# Shaping a helical minibinder to the copper chaperone PCu(A)C

A protein surface that mixes exposed hydrocarbon with charged groups poses a double problem: a binder must cover the nonpolar parts without stranding charges away from water. The site considered here, on the copper chaperone PCu(A)C from Deinococcus, has this character, with methionines, leucines and acidic residues spread over strands and loops.

Target sequence: MNHPRRFLAAALLLASLGACAPKQDPGGANTAPPLTTSTGVRIEGAELREGLPGGEDGVLYLTLTNTGETEVKLLGGRTPVAQEIVPMRDHSAGGTLAPTLAPGEELAFKPGGNHLMLMDLKRPPEVGEKIDVTLNFAPGGEVTLNVPVNPY

Starting minibinder, 91 residues: DEFNTMLTYMKVFVKLFVRKLKAKGITNEEVKRLKKDFIEEIKEAKKETDNEEFLEILEEVLEILEKNDDKDTLIKKGKEKVKELEEMLKQ

Co-folded model of the target and the binder:
Amino acid sequence: MNHPRRFLAAALLLASLGACAPKQDPGGANTAPPLTTSTGVRIEGAELREGLPGGEDGVLYLTLTNTGETEVKLLGGRTPVAQEIVPMRDHSAGGTLAPTLAPGEELAFKPGGNHLMLMDLKRPPEVGEKIDVTLNFAPGGEVTLNVPVNPY
Amino acid sequence: DEFNTMLTYMKVFVKLFVRKLKAKGITNEEVKRLKKDFIEEIKEAKKETDNEEFLEILEEVLEILEKNDDKDTLIKKGKEKVKELEEMLKQ
Repeated sequence: MNHPRRFLAAALLLASLGACAPKQDPGGANTAPPLTTSTGVRIEGAELREGLPGGEDGVLYLTLTNTGETEVKLLGGRTPVAQEIVPMRDHSAGGTLAPTLAPGEELAFKPGGNHLMLMDLKRPPEVGEKIDVTLNFAPGGEVTLNVPVNPY
Repeated sequence: DEFNTMLTYMKVFVKLFVRKLKAKGITNEEVKRLKKDFIEEIKEAKKETDNEEFLEILEEVLEILEKNDDKDTLIKKGKEKVKELEEMLKQ
């Protein structure tokens, strides 16, 4: 039985500060190649958006699908260009402490919805570069994506 | 591992709360609304964990939010809490 509270987390109005969430979908498929983790989590559509002048945070979009047979948690991630990677929920009462995917479950981070915030950028991502993003899953461990940067 | 992830997210959420309080032109009504929403979020988070150390941290943040109405005091205590969480994460 799936517990709908998997995506319950404190909803910070600060997530609604959406200042780091672009409003346009670029329409093109300039995204990291899909990959599947050892425990069956398929990661698709990973892309970053360029940093804006004066912007403190960045945004990462991607989709996770648990094609495996066991529950998997996203414990977080890291990237050399920011201090933290934090899942942010849009239009909800909360962010999420550690998103959990039941077998078969999909969790999308897309423009106009949820996003992975790159908190406290060390430098702005620039269009044309690719940036490593490491996601940490339990079970399964770490996986690194080389993610292209798209226009804001 | 999972505890450190929860600490990291709490640190980030407190940092974001402080940033919003520092916005130019923020009104007392907006401060009250931000407090109310963060309080509700902390209360929901308490329902999702049985980790006693993290529950204590949630209670500490909740107490800061419930006992303080002044924007400058909330900013100060929020910054102090961020430093505390950073020190815990260094272990």

All structures and binding effects here are model predictions, and experiments might show otherwise.

The starting binder lays its first helix across the site. Its Thr5, Tyr9, Val12, Phe13 and Leu16 pack against the target, while Glu2, Lys11, Lys15 and Arg19 form salt bridges. Each variant is made from the best design so far and compared with it.

## The packing face of the first helix

T5A replaces a binder threonine that rests on target Leu75 and hydrogen-bonds to its backbone. The change is predicted to leave the binder better able to bind, and it is kept. Alanine still touches Leu75, the pose shifts, and binder Glu2 now packs against target Lys73. The smaller side chain may permit a fit worth more than the lost hydrogen bond.

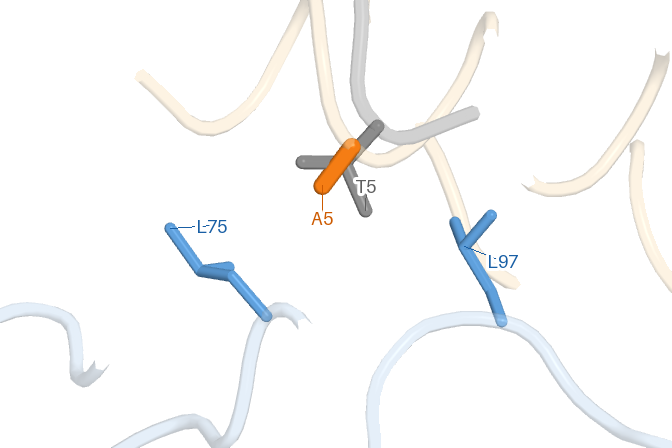
T5A beside target Leu75 and Leu97, with the old side chain gray, the new one orange and target residues blue. Dashes in these pictures mark polar contacts in a single prediction; the text counts only contacts that most of the models share.

V12W comes with T49Y. Binder Val12 lies against target Glu84, Val86 and Met119, while Thr49, in a binder loop, grazes target Leu97. The computed verdict is a loss. In a shifted pose, Tyr49 brushes target Ala98, neither Trp12 nor binder Lys15 packs against Met119, and binder Phe54 leaves Leu97. Tryptophan may be too bulky here, though the two changes cannot be separated.

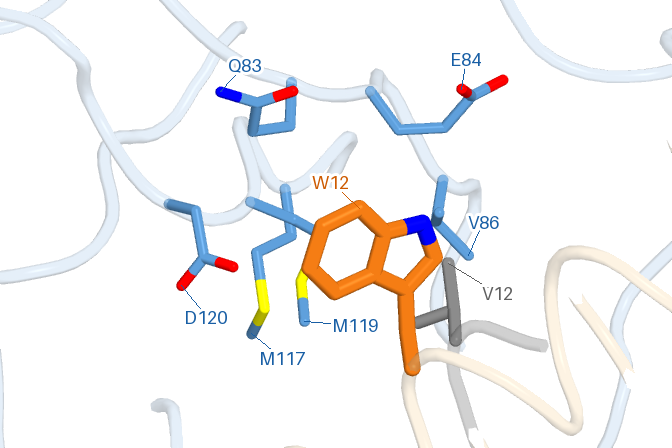
V12W near target Glu84, Val86 and Met119.

F13L removes a binder ring that covers target Met88, Gly94 and Gly95. Predicted recognition is poorer than in the best design so far. The pose moves, Leu13 finds no lasting contact, and binder Glu2 stops packing against target Lys73. At this stage, the ring may be needed to support the target's glycine-containing loop.

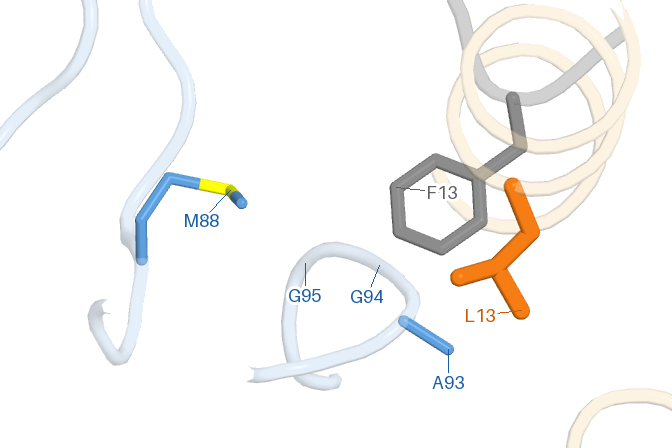
F13L near target Met88, Gly94 and Gly95.

## The target's Gly95 loop and acidic residues

M6N and A45F alter a binder methionine that touches target Leu97 and a second-helix alanine with no stable contact. According to the prediction, the pair makes the binder better at holding the target, and both are carried forward. Asn6 retains Leu97, Phe45 reaches target Gly95 and Leu97, and binder Thr8 now meets target Glu84. The new ring plausibly broadens the interface, but neither change is tested alone.

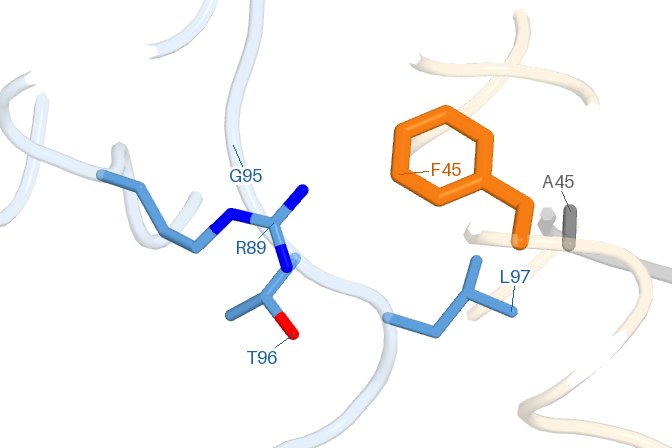
A45F beside target Gly95, Thr96 and Leu97.

R19H is paired with F38S. Binder Arg19 forms salt bridges with target Glu56, Asp57 and Asp120 and lies against Glu56 and Met119; binder Phe38 touches target Ala93. In the model, the pair appears to compromise binding severely. No reliable pose emerges. Histidine, shorter and mostly uncharged, probably serves the acidic cluster poorly, although losing Phe38 may also matter.

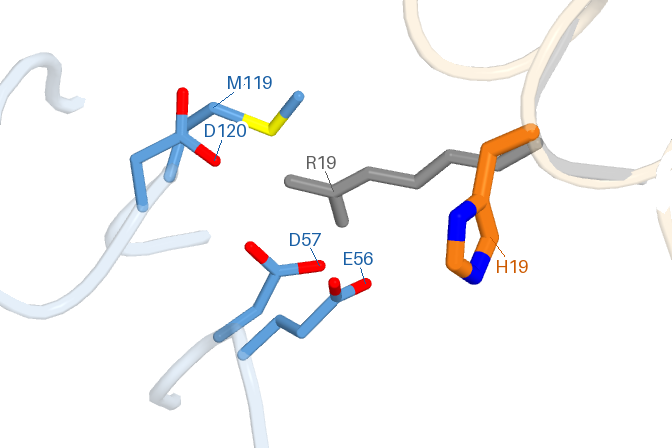
R19H laid onto the earlier design's pose, near target Glu56, Asp57, Met119 and Asp120.

N6Y enlarges the binder asparagine resting on target Leu97. This variant is expected to be less able to bind. The tyrosine contacts target Leu75 instead, suggesting that position 6 is more useful when it engages the loop.

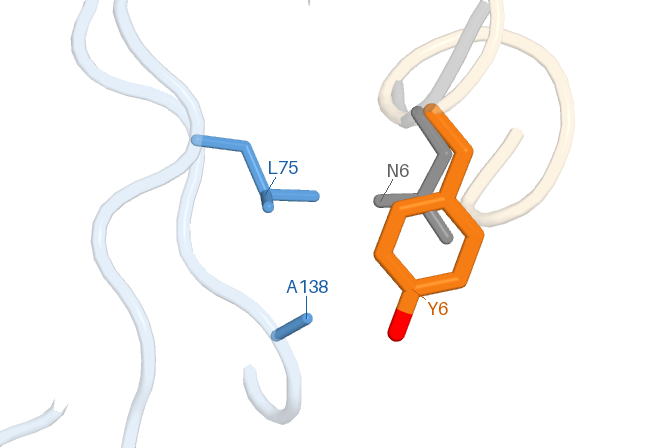
N6Y near target Leu75 and Ala138, with the old binder laid onto the new pose.

T8Y replaces the binder threonine beside target Glu84. The modelled result is a loss. Yet Tyr8 keeps that packing and adds a hydrogen bond to Glu84, binder Lys15 forms a salt bridge to the same residue, and binder Tyr9 reaches target Gly76 and Ala98. These added contacts do not explain the outcome.

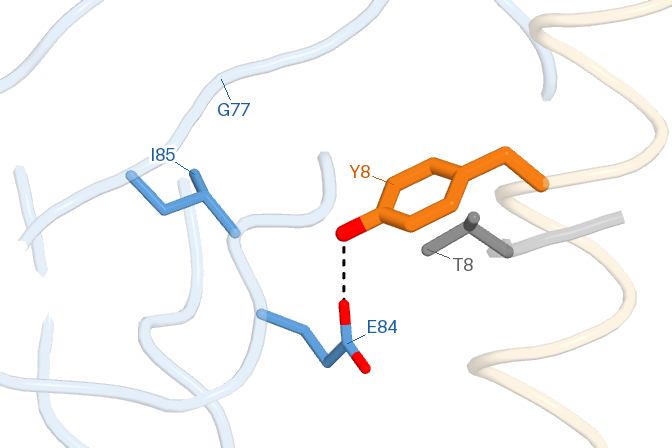
T8Y near target Gly77, Glu84 and Ile85.

N6T and E44D change binder Asn6, on target Leu97, and binder Glu44, which has no persistent partner. Predicted recognition is far poorer than in the best design so far. Thr6 only skims Leu97, and Asp44 remains unengaged. Binder Glu2 loses its salt bridge to target Lys73, and binder Arg19 its packing on target Met119. Contacts thus seem to loosen at both ends of the helix, through either change or both.

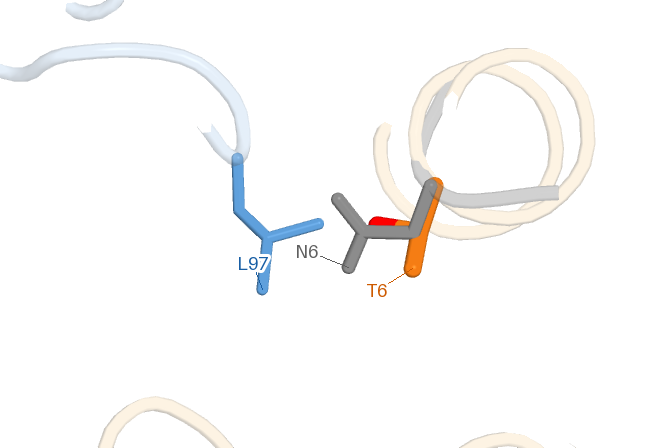
N6T beside target Leu97, with the old binder laid onto the new pose.

## The second and third helices

E41Y replaces a binder glutamate lying against target Ala93. The prediction makes the binder about as good at holding the target as before, and the change is not kept. Tyr41 brushes target Ser92 and Gly95. Binder Tyr9 gains contacts with target Gly76 and Ala98 while binder Thr8 leaves target Glu84, so gains and losses may cancel.

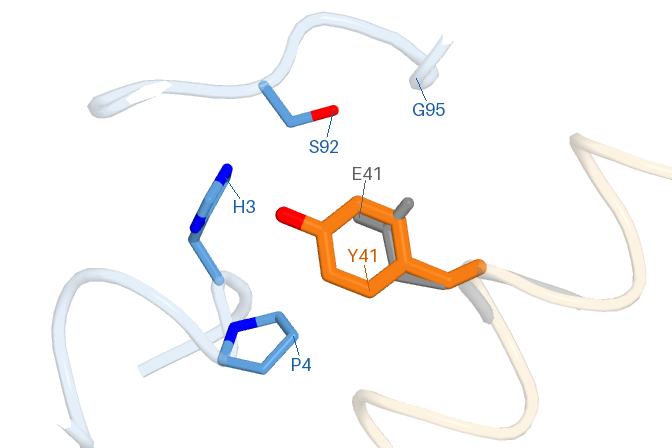
E41Y near target Ser92 and Gly95, with the old binder laid onto the new pose.

F54L shrinks a residue of the binder's third helix that packs against target Leu97. It appears neutral in the model, and phenylalanine stays. Leucine makes only a glancing contact there, which suggests that close packing from this position adds little.

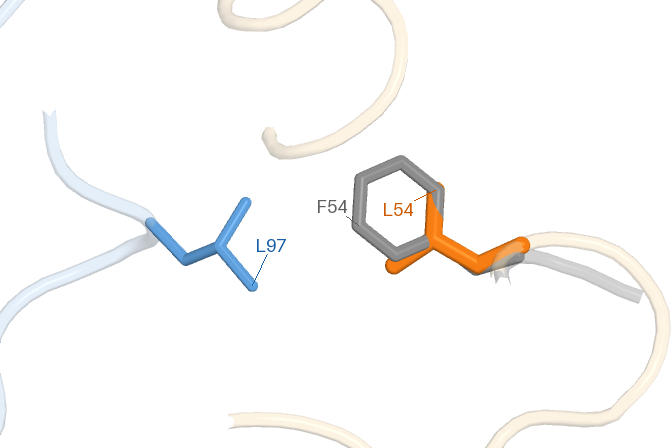
F54L beside target Leu97.

## The acidic cluster and the target's Met88

R19N removes the binder arginine that spans target Glu56, Asp57, Asp120 and Met119. The variant is predicted to be far less able to bind. The model cannot place it with confidence. A short, neutral amide presumably lacks both the reach and the charge that the cluster calls for.

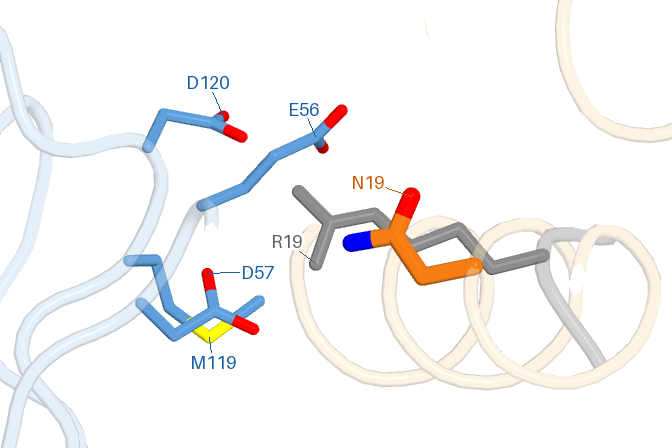
R19N near target Glu56, Asp57, Met119 and Asp120.

F13L recurs, now in a binder whose Phe13 only grazes target Gly94. The computed verdict is a gain, and the change is kept. Leu13 lightly touches target Met88, and binder Glu48 gains packing on target Thr96. The reversal probably reflects context: with binder Phe45 now on the loop and Phe13 largely disengaged, removing the ring sacrifices little.

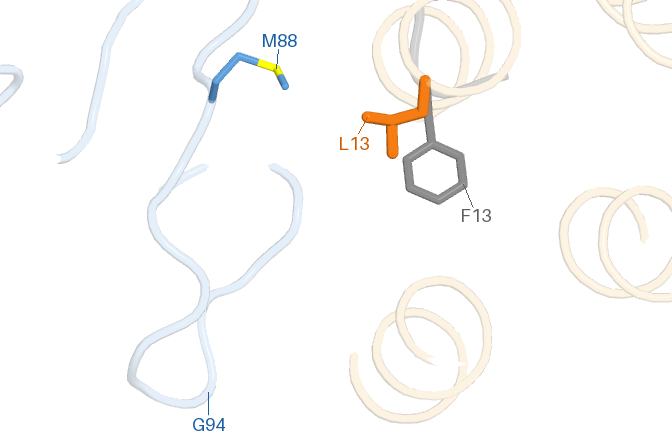
F13L near target Met88 and Gly94.

R19K keeps the positive charge of the binder arginine that pairs with the target's acidic cluster and packs against its Glu56 and Met119. Predicted recognition is far poorer than in the best design so far. Lysine preserves the salt bridges but not the packing. The pose shifts and, despite some new contacts, binder Asn6, Thr8 and Val12 lose target Leu97, Glu84 and Met119, respectively. Charge alone seems insufficient; arginine's broad, flat guanidinium group may help position the whole helix.

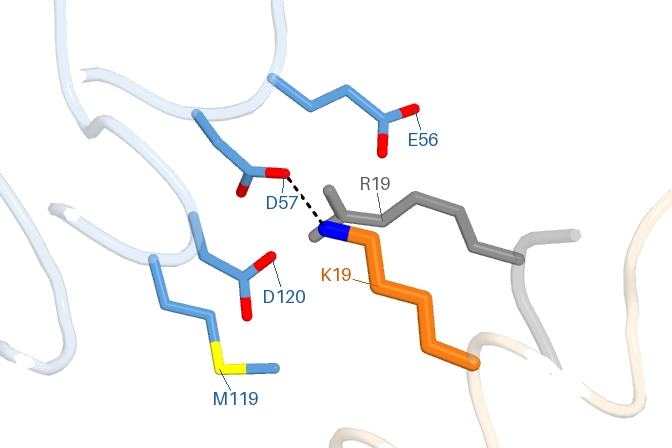
R19K near target Glu56, Asp57, Met119 and Asp120.

## Beyond the contact surface

D70E lengthens a binder loop residue with no regular target contact. According to the prediction, the binder holds the target about equally well, so aspartate stays. Glutamate also makes no lasting contact, and its unchanged charge probably disturbs little.

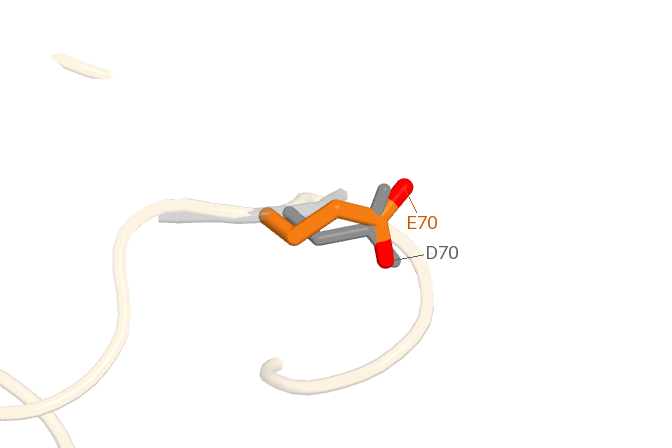
D70E, with no target residue close enough to draw.

L55K introduces a charge at a third-helix position of the binder that does not engage the target. It appears neutral for modelled binding and is not retained. Lysine finds no partner either, which likely accounts for the result.

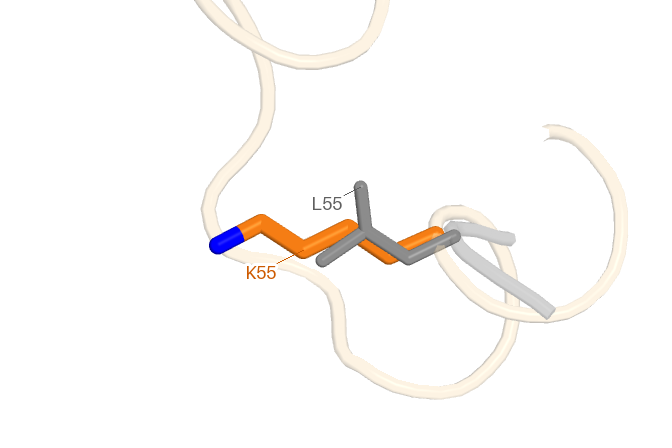
L55K, with no target residue near enough to show.

## Binder position 9 and the target loop

Y9S comes with E41G. Binder Tyr9 rests on target Leu97, and binder Glu41 at this point hydrogen-bonds to target His91. The variant is expected to be about as able to bind, and it is not adopted. Ser9 skims target Val86, Pro87 and Thr96, while Gly41 is unengaged. Binder Asn6 gains a hydrogen bond to the backbone of target Ala98, and binder Leu13 settles against target Met88 and Gly95, but binder Glu48 loses target Thr96 and Leu97. These exchanges may balance.

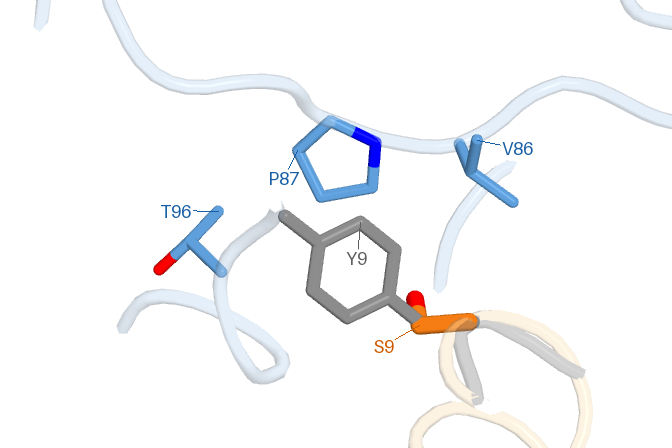
Y9S near target Val86, Pro87 and Thr96, with the old binder laid onto the new pose.

Y9S is next combined with E52K, again removing the ring on target Leu97 and also reversing a binder charge that has no steady partner. The predicted result is a gain, and both changes are kept. Ser9 makes the same light contacts, with the same rearrangements at binder Asn6, Leu13 and Glu48; Lys52 stays unengaged. Retaining binder Glu41 may let those rearrangements pay off, or the lysine may act electrostatically at a distance. Neither change can be credited alone.

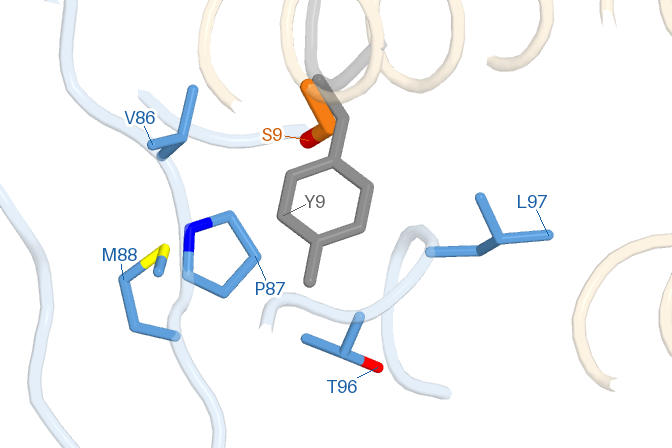
Y9S near target Val86, Pro87, Thr96 and Leu97.

## The whole interface

The best design overall carries T5A, M6N, Y9S, F13L, A45F and E52K. It is predicted to bind far better than the starting design, and its interface is modelled with confidence.

Final sequence: DEFNANLTSMKVLVKLFVRKLKAKGITNEEVKRLKKDFIEEIKEFKKETDNKEFLEILEEVLEILEKNDDKDTLIKKGKEKVKELEEMLKQ

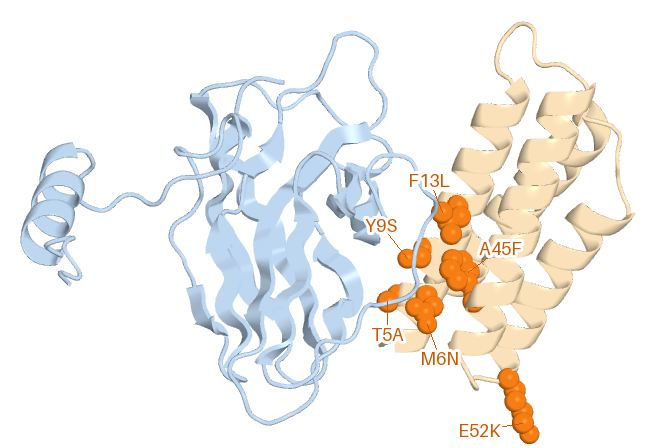
The final complex, with the target pale blue, the binder pale orange and side chains that differ from the start as orange spheres.

The predictions most clearly favor arginine at binder position 19, meeting target Glu56, Asp57 and Asp120 while packing on Met119. Even lysine is a poor substitute. Along the same helix, the favored design uses aliphatic Val12 and Leu16 to cover the target's Val86, Met117 and Met119, while binder Glu2, Lys11 and Lys15 pair with target Lys73, Glu84 and Asp120. Of those binder residues, only Val12 is varied.

Elsewhere, the predictions favor a small alanine at binder position 5 and a combination of Asn6, Ser9 and aromatic Phe45 around the target's Gly95 to Ala98 loop. Leucine at position 13 is favored once Asn6 and Phe45 are present, but not in the earlier design. The predictions argue against tyrosine at positions 6 and 8 and, less certainly because the changes come in pairs, against threonine at 6 and tryptophan at 12.